# Fitting a minibinder to a bacterial sulfur relay protein

How does a small protein grip a surface that mixes greasy side chains, exposed backbone and positive charge? Covering nonpolar groups is generally favorable, but polar groups stripped of water need new partners. That is the problem posed by a site of helices and loops on our target, a bacterial sulfur relay protein of the TusE/DsrC/DsvC family.

Target sequence: MPTVEFEGNTYNVDEDGFIDDYSNWNEDWMRHVKTTEGIEELTDEHFKVVTVLQEYYKKNGIAPMVRILSKVTGYKLKYIYELFPSGPGKGACKMAGLPKPTGCV

Starting binder, 90 residues: DHHSPYAQYMMAWLKRGGRLVIQFDAEVLTRRDVRRLDRFIRSRHSDVKLVRTPYYVVFTLNGVDRMSRAEIERIKRDVRRLFDRLLAAQ

Predicted complex (target, then binder):
């Protein structure tokens, strides 16, 4: 099982770098993904997207479709791609500690 | 399987633990459309939770582990067909 060591944390990850167990998620995980995605700084808008993803997943048991994410955050899809260059799936869902997206496109 | 021009507005997922989750973009559904979906889904399964917001509609069918995989796939297909007809009629 691949692992990631970051800031004194050890995370188990799948072959695509998604965290294996959400119970180990913390803000250091966000900073790890920020680094691997080449995101310059995490802004309030990044945190909002991540929070919406986590809350939707907790409530509904799956990741939202991209159109729903756009509506709930109030951000146009283009802007979400600006925040997360790898997109809402590989970028934002990974940073949020959600399973690799299913049902997104 | 028929191509759906409305594929981007509905998604269904079978979760571990015997739940089928069906999510819709609320923008494309009238109140009447939601009632027709709710009635249809409840005609196929009794343990159904509906969450409706201005942005999305989600049905959760609990306890679907008692159904065969073929029956689950048939429900997903029939819900898709109803959804597509509702949107086409608008």
């Amino acid at each position: 099982m691949p692992t990631v060591e970051f800031e004194g944390n050890t995370y188990n990850v799948d072959e695509d770098g998604f965290i294996d167990d959400y119970s180990n998620w913390n803000e250091d995980w966000m900073r790890h993904v920020k680094t691997t995605e080449g995101i310059e700084e995490l802004t309030d808008e990044h945190f909002k997207v991540v929070t919406v993803l986590q809350e939707y997943y907790k409530k509904n048991g799956i990741a939202p479709m991209v159109r729903i994410l756009s509506k709930v955050t109030g951000y146009k899809l283009k802007y979400i791609y600006e925040l997360f260059p790898s997109g809402p799936g590989k970028g934002a869902c990974k940073m949020a500690g959600l399973p690799k997206p299913t049902g997104c496109v | 399987d028929h191509h759906s021009p409305y594929a981007q507005y509905m998604m269904a997922w079978l979760k571990r633990g015997g739940r089928l989750v069906i999510q819709f973009d609320a923008e494309v559904l009238t109140r009447r459309d939601v009632r027709r979906l709710d009635r249809f889904i409840r005609s196929r399964h009794s343990d159904v939770k509906l969450v409706r917001t201005p942005y999305y509609v989600v049905f959760t069918l609990n306890g679907v582990d008692r159904m065969s995989r073929a029956e689950i796939e048939r429900i997903k297909r029939d819900v898709r067909r109803l959804f597509d007809r509702l949107l086409a009629a608008q």

Every structure and binding outcome here is a computer prediction, not a measurement. Each design makes one mutation in the current lead, the best binder so far, which at first is the starting sequence.

## The second strand

The binder's Gln23 hydrogen-bonds to target Tyr56 and the backbone of Ala63, and lies against the target's Ile62, Pro64 and Met65. Is a design with valine in place of Gln23 predicted to be a better binder than the current lead?

No, it is a far poorer one in the model, with no reliable bound structure. Valine's side chain cannot form hydrogen bonds, which probably accounts for the loss.

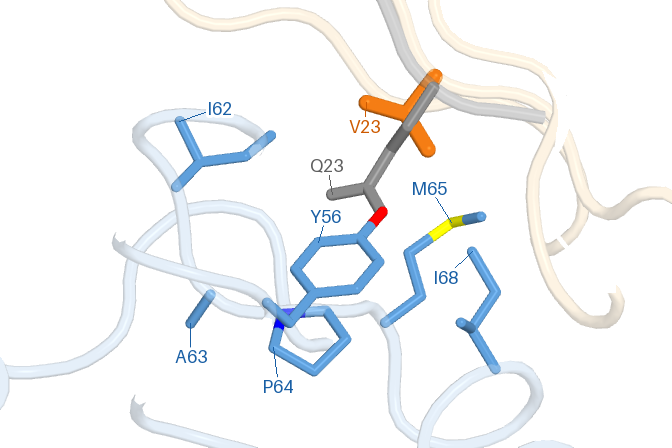
Valine (orange) in place of Gln23 (gray), overlaid on the lead's pose, with target Tyr56, Ile62, Ala63 and Met65 in blue. The close-ups each come from a single predicted structure, whose polar contacts are dashed; a bond that most other predictions lack is treated as absent in the text.

Is proline in place of Gln23, facing the same target loop, expected to bind worse?

Yes, much worse, and its modelled placement is uncertain. Proline also lacks the side-chain amide, and it removes a backbone NH that strands often use for pairing.

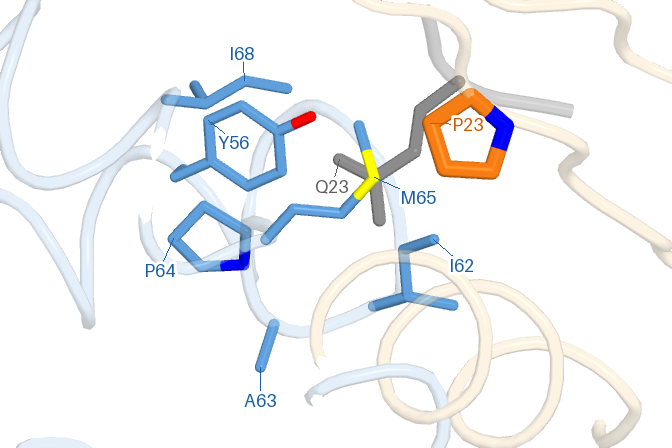
Proline in place of Gln23, overlaid on the lead's pose near target Tyr56, Ala63 and Pro64.

Would lysine in place of Gln23, offering a different polar group to target Tyr56 and Ala63, be worth keeping?

No, predicted binding declines sharply, leaving no dependable contacts to inspect. An amide both donates and accepts hydrogen bonds, whereas lysine only donates, and its charge may be costly to bury.

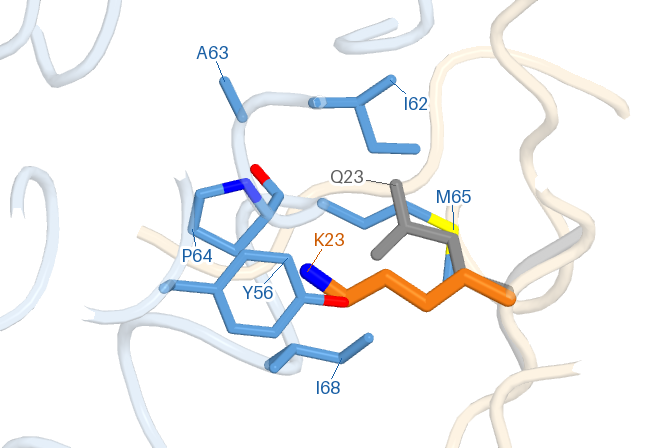
Lysine in place of Gln23, overlaid on the lead's pose near target Tyr56, Ile62 and Ala63.

The binder's Asp25 only grazes target Met65, Arg67 and Lys71. Does tyrosine in place of Asp25 bring stronger predicted binding?

No, computed binding weakens greatly. No clear pose emerges, but one plausible reading is that a small acid suits these positive neighbors better than a bulky neutral ring.

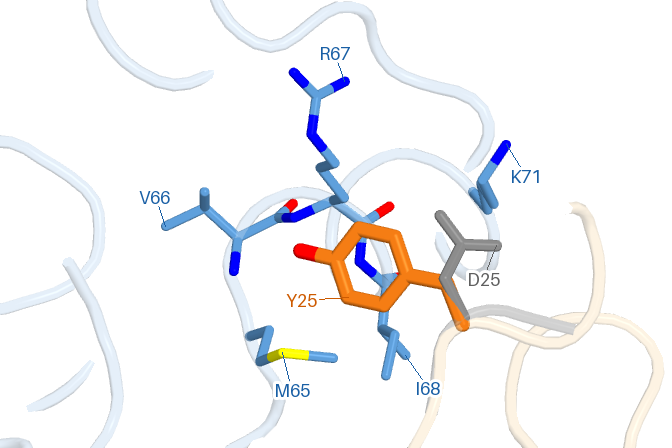
Tyrosine in place of Asp25, overlaid on the lead's pose near target Met65, Arg67 and Lys71.

## Facing the target's helices and the loop between them

On the fourth strand, the binder's Val58 rests against target Asn60. Does asparagine in place of Val58 represent an improvement?

No, it is a predicted regression, and the new contacts are uncertain. Valine's branched side chain favors strands, so asparagine may sacrifice both local structure and nonpolar packing.

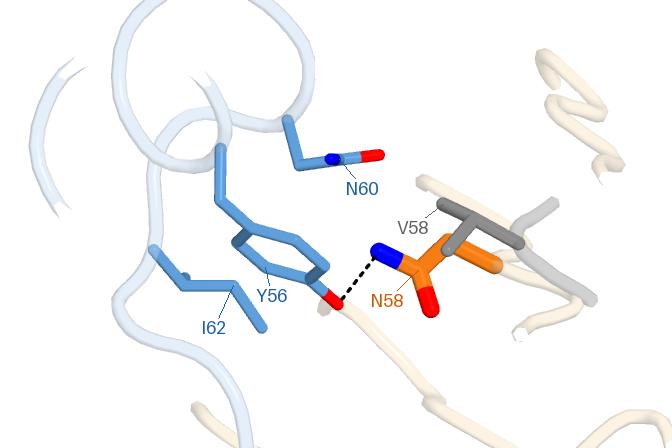
Asparagine in place of Val58, with target Tyr56, Asn60 and Ile62.

Return to the binder's Gln23, which combines hydrogen bonding with packing against target Ile62, Pro64 and Met65. What does methionine in place of Gln23 do?

It severely impairs predicted binding and yields no convincing complex. Methionine has a similar reach, which suggests that filling the space cannot substitute for the amide.

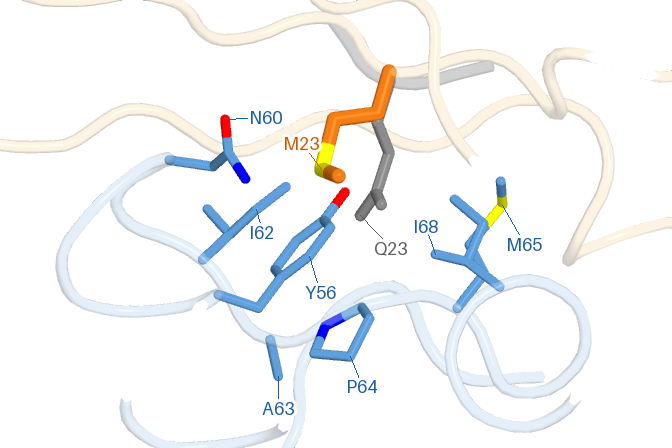
Methionine in place of Gln23, overlaid on the lead's pose near target Tyr56, Ile62, Pro64 and Met65.

The binder has its own Tyr56, which nestles against the target's Tyr56, Ile68 and Val72. Does tryptophan in place of binder Tyr56 make a better binder in the model?

No, a poorer one is predicted, without a trustworthy pose. The larger ring system may fit this patch less well despite remaining aromatic.

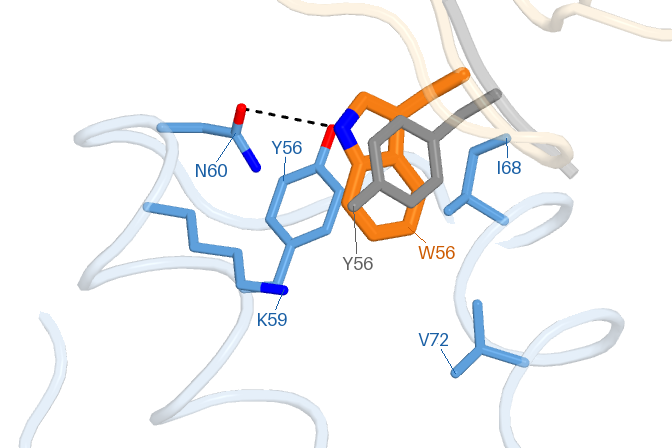
Tryptophan in place of binder Tyr56, with target Tyr56, Ile68 and Val72.

At the same patch, is aspartate in place of binder Tyr56 predicted to bind worse than the current lead?

Yes, worse, and the model cannot place it securely. A short, charged side chain probably covers these largely nonpolar residues poorly.

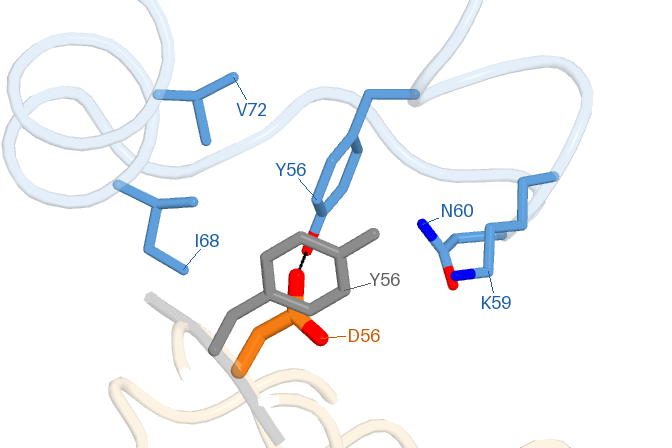
Aspartate in place of binder Tyr56, with target Tyr56, Lys59, Ile68 and Val72.

In the adjoining loop, the binder's Tyr55 leans on target Lys71 and Val72. Would arginine in place of Tyr55 be worth adopting?

No, modelled binding falls steeply, and the geometry is unresolved. Arginine likely gives up the ring's packing while bringing positive charge toward the target's lysine.

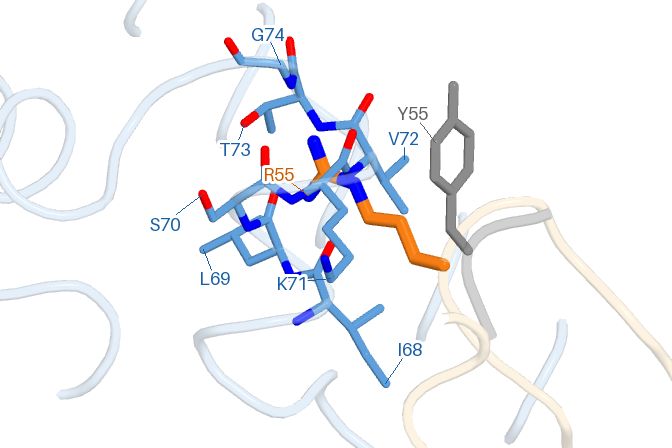
Arginine in place of Tyr55, overlaid on the lead's pose near target Lys71 and Val72.

Does lysine in place of binder Tyr56, the ring touching target Tyr56, Ile68 and Val72, strengthen predicted binding?

No, the prediction is far weaker, with no well-defined pose. A flexible chain with a charged tip seems a poor replacement for the ring.

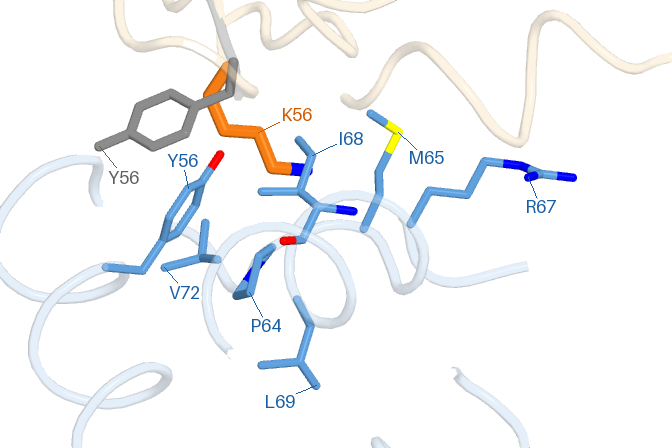
Lysine in place of binder Tyr56, overlaid on the lead's pose near target Tyr56, Arg67, Ile68 and Val72.

## Around the target's Ile62 and Met65

The binder's Met10, on the first strand, only brushes target Met65. Is tryptophan in place of Met10 an improvement?

No, predicted binding is about the same, so methionine stays. Tryptophan makes equally glancing contact with Met65, suggesting that its extra bulk adds little to the interface.

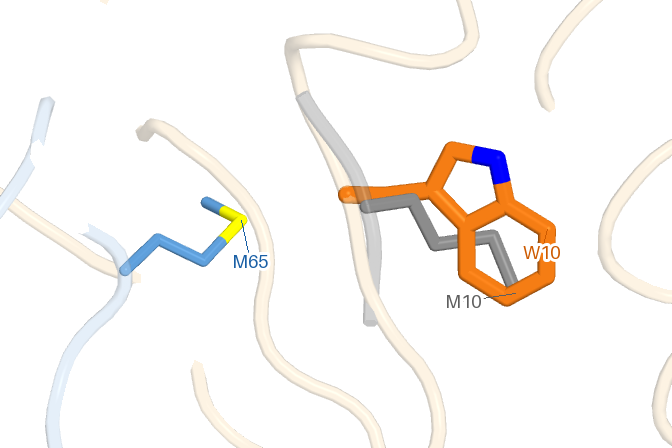
Tryptophan in place of Met10, with target Met65.

What does alanine in place of Gln23, the hydrogen-bond partner of target Tyr56 and Ala63, do to binding?

It greatly impairs computed binding, again without a reliable pose. Small, branched, cyclic, long and charged replacements all fare badly here, pointing to the missing amide as the common cause.

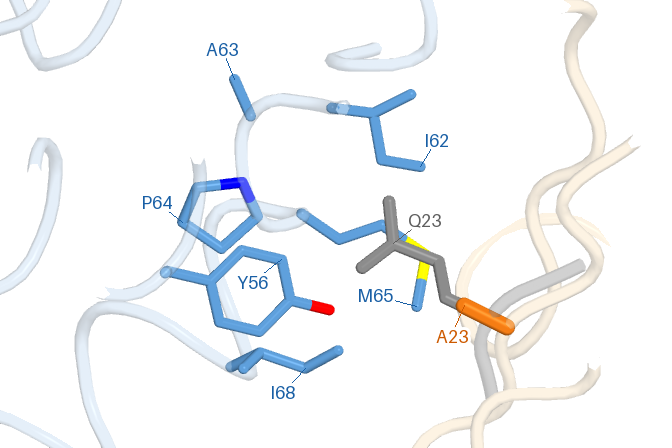
Alanine in place of Gln23, overlaid on the lead's pose near target Tyr56, Ala63 and Met65.

The binder's Trp13 lies against target Ile62. Is the design with glutamine in place of Trp13 expected to be a better binder?

Yes, it is predicted to be better, and it becomes the current lead. Gln13 has no consistent target contact, but the binder shifts. Its Pro5 now meets target Leu77, its Leu14 meets Gly61, and its Gln23 reaches Ile68. Meanwhile, binder Tyr9 leaves target Arg67, binder Met11 leaves Met65, and binder Lys15 loses a hydrogen bond to the backbone of Gly61. The bulky tryptophan may have hindered a better overall seating, although this exchange of contacts does not settle the cause.

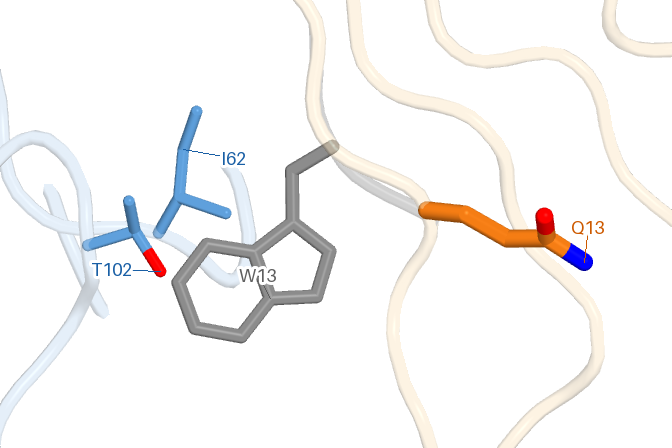
Glutamine in place of Trp13, with target Ile62 and Thr102.

In this lead, the binder's Met11 has no regular partner on the target. Is asparagine in place of Met11 predicted to bind worse?

No, it binds better in the model and is carried forward with Gln13. Asn11 touches target Met65, and the pose shifts again. Binder Gln8 and Tyr9 settle against target Arg67 and binder Gln13 against Ile62, while the recent contacts of binder Pro5 and Leu14 disappear. The shorter side chain may let the first strand lie more comfortably along the target.

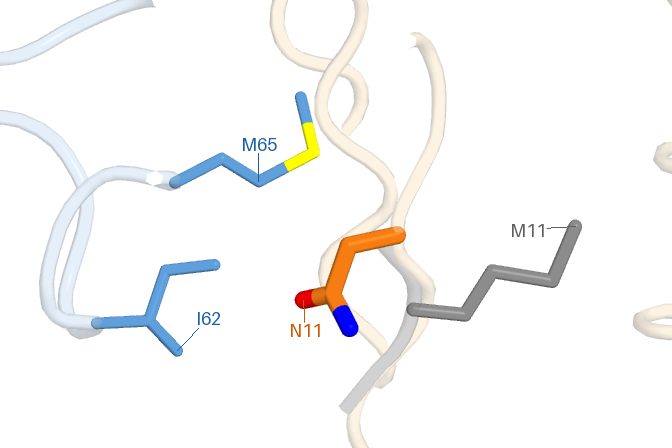
Asparagine in place of Met11, with the earlier binder overlaid on the new pose near target Ile62 and Met65.

## The third and fourth strands and their connecting loop

The binder's Tyr56 now contacts target Tyr56 and Ile68. Would methionine in place of binder Tyr56 be worth keeping?

No, predicted binding drops heavily, and no dependable pose remains. Nonpolar character alone appears insufficient. Taken with tryptophan, aspartate and lysine, this result suggests a preference for tyrosine's particular size and flat shape.

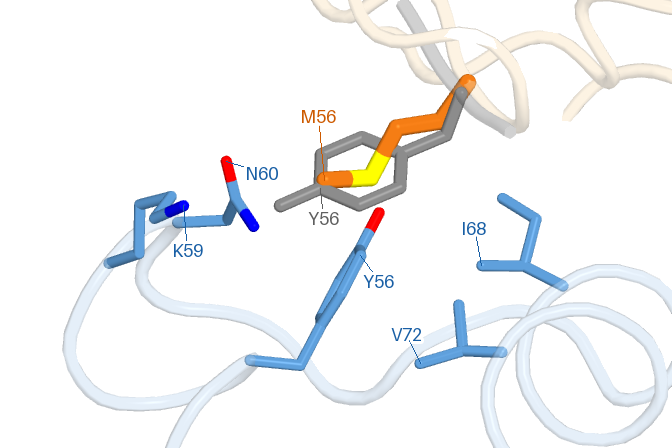
Methionine in place of binder Tyr56, with target Tyr56, Ile68 and Val72.

The binder's Tyr55 still rests on target Lys71 and Val72. With Asn11 and Gln13 present, does arginine in place of Tyr55 bring stronger computed binding?

No, the prediction again weakens greatly, and the placement is unclear. Lost ring packing and charge repulsion remain plausible in both backgrounds.

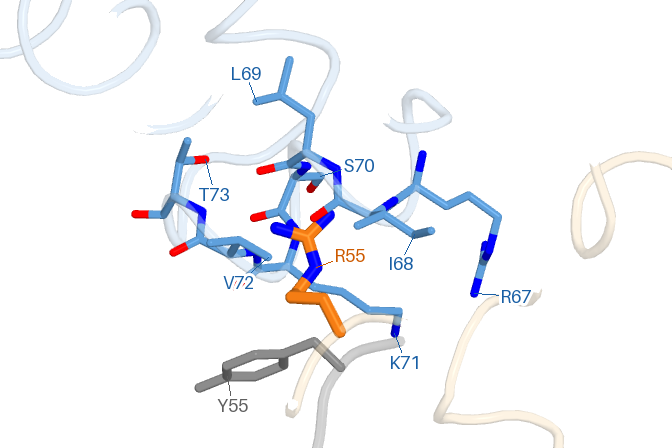
Arginine in place of Tyr55, overlaid on the lead's pose near target Arg67, Lys71 and Val72.

The binder's Thr53, on the third strand, makes no persistent contact with the target. Does isoleucine in place of Thr53 represent an improvement?

No, it is a large predicted regression, with no credible bound structure. The contacts do not explain this result.

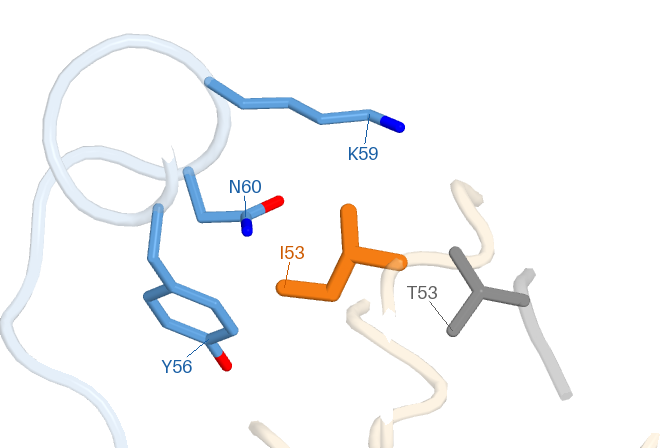
Isoleucine in place of Thr53, overlaid on the lead's pose near target Tyr56, Lys59 and Asn60.

## Beside the target's Gly61

In the current lead, the binder's Lys15 only skims target Tyr57 and Gly61. What does alanine in place of Lys15 do?

It enhances predicted binding, and the mutation is kept. Ala15 sits against target Gly61. Glycine leaves its backbone exposed, and a methyl group can probably cover it without the cost of confining a long, charged side chain.

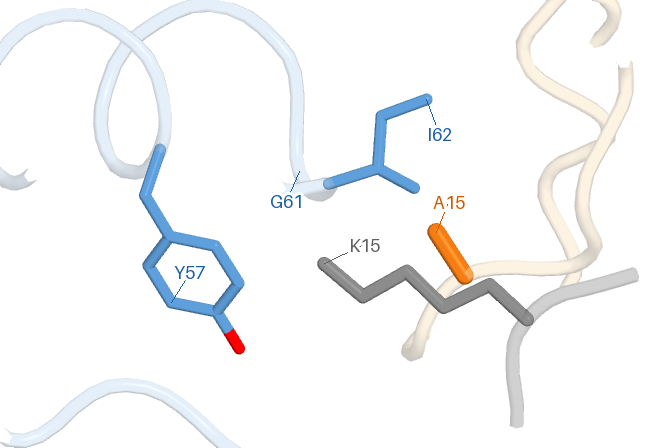
Alanine in place of Lys15, with target Tyr57, Gly61 and Ile62.

## The whole interface

The best design overall carries asparagine in place of Met11, glutamine in place of Trp13 and alanine in place of Lys15. It is predicted to bind far better than the start, and its interface is modelled with confidence.

Its sequence: DHHSPYAQYMNAQLARGGRLVIQFDAEVLTRRDVRRLDRFIRSRHSDVKLVRTPYYVVFTLNGVDRMSRAEIERIKRDVRRLFDRLLAAQ

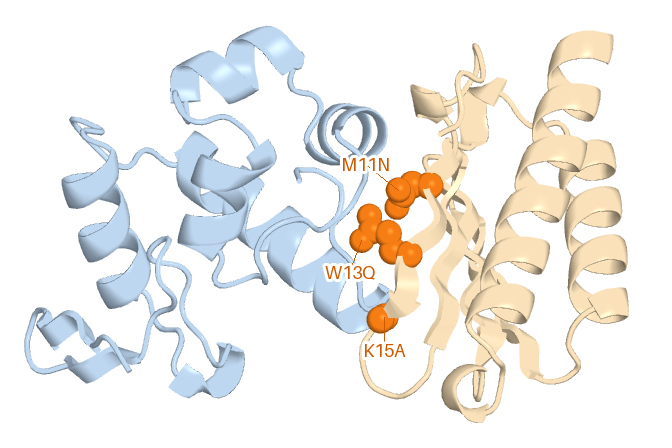
The whole final complex, with the target pale blue, the binder pale orange and the side chains that differ from the start as orange spheres.

What, then, does this target want? At the center, the predictions favor glutamine at binder position 23. In the best design it hydrogen-bonds to target Tyr56 and the backbones of Ala63 and Met65, while fitting among Ile62, Pro64, Met65 and Ile68. They also favor tyrosines at binder positions 55 and 56, the former against target Lys71 and Val72 and the latter against target Tyr56, Ile68 and Val72, along with binder Val58 against target Asn60.

Acids appear to suit the positive patch, where binder Asp25 and Glu27 both form salt bridges with target Arg67 and Lys71. Binder Val21 and Val51 add packing on target Ile62 and Lys59, respectively, though no mutation tests these valines or Glu27.

Along the binder's first strand, the predictions favor smaller side chains than the starting ones: Asn11 against target Met65, Gln13 hydrogen-bonded to target Thr102, and Ala15 against target Gly61. Extra bulk at binder position 10 makes little difference.

The binder changes they disfavor are losing the amide at 23, replacing either tyrosine at 55 or 56, and introducing tyrosine at 25, asparagine at 58 or isoleucine at 53, even though Thr53 has no steady contact with the target.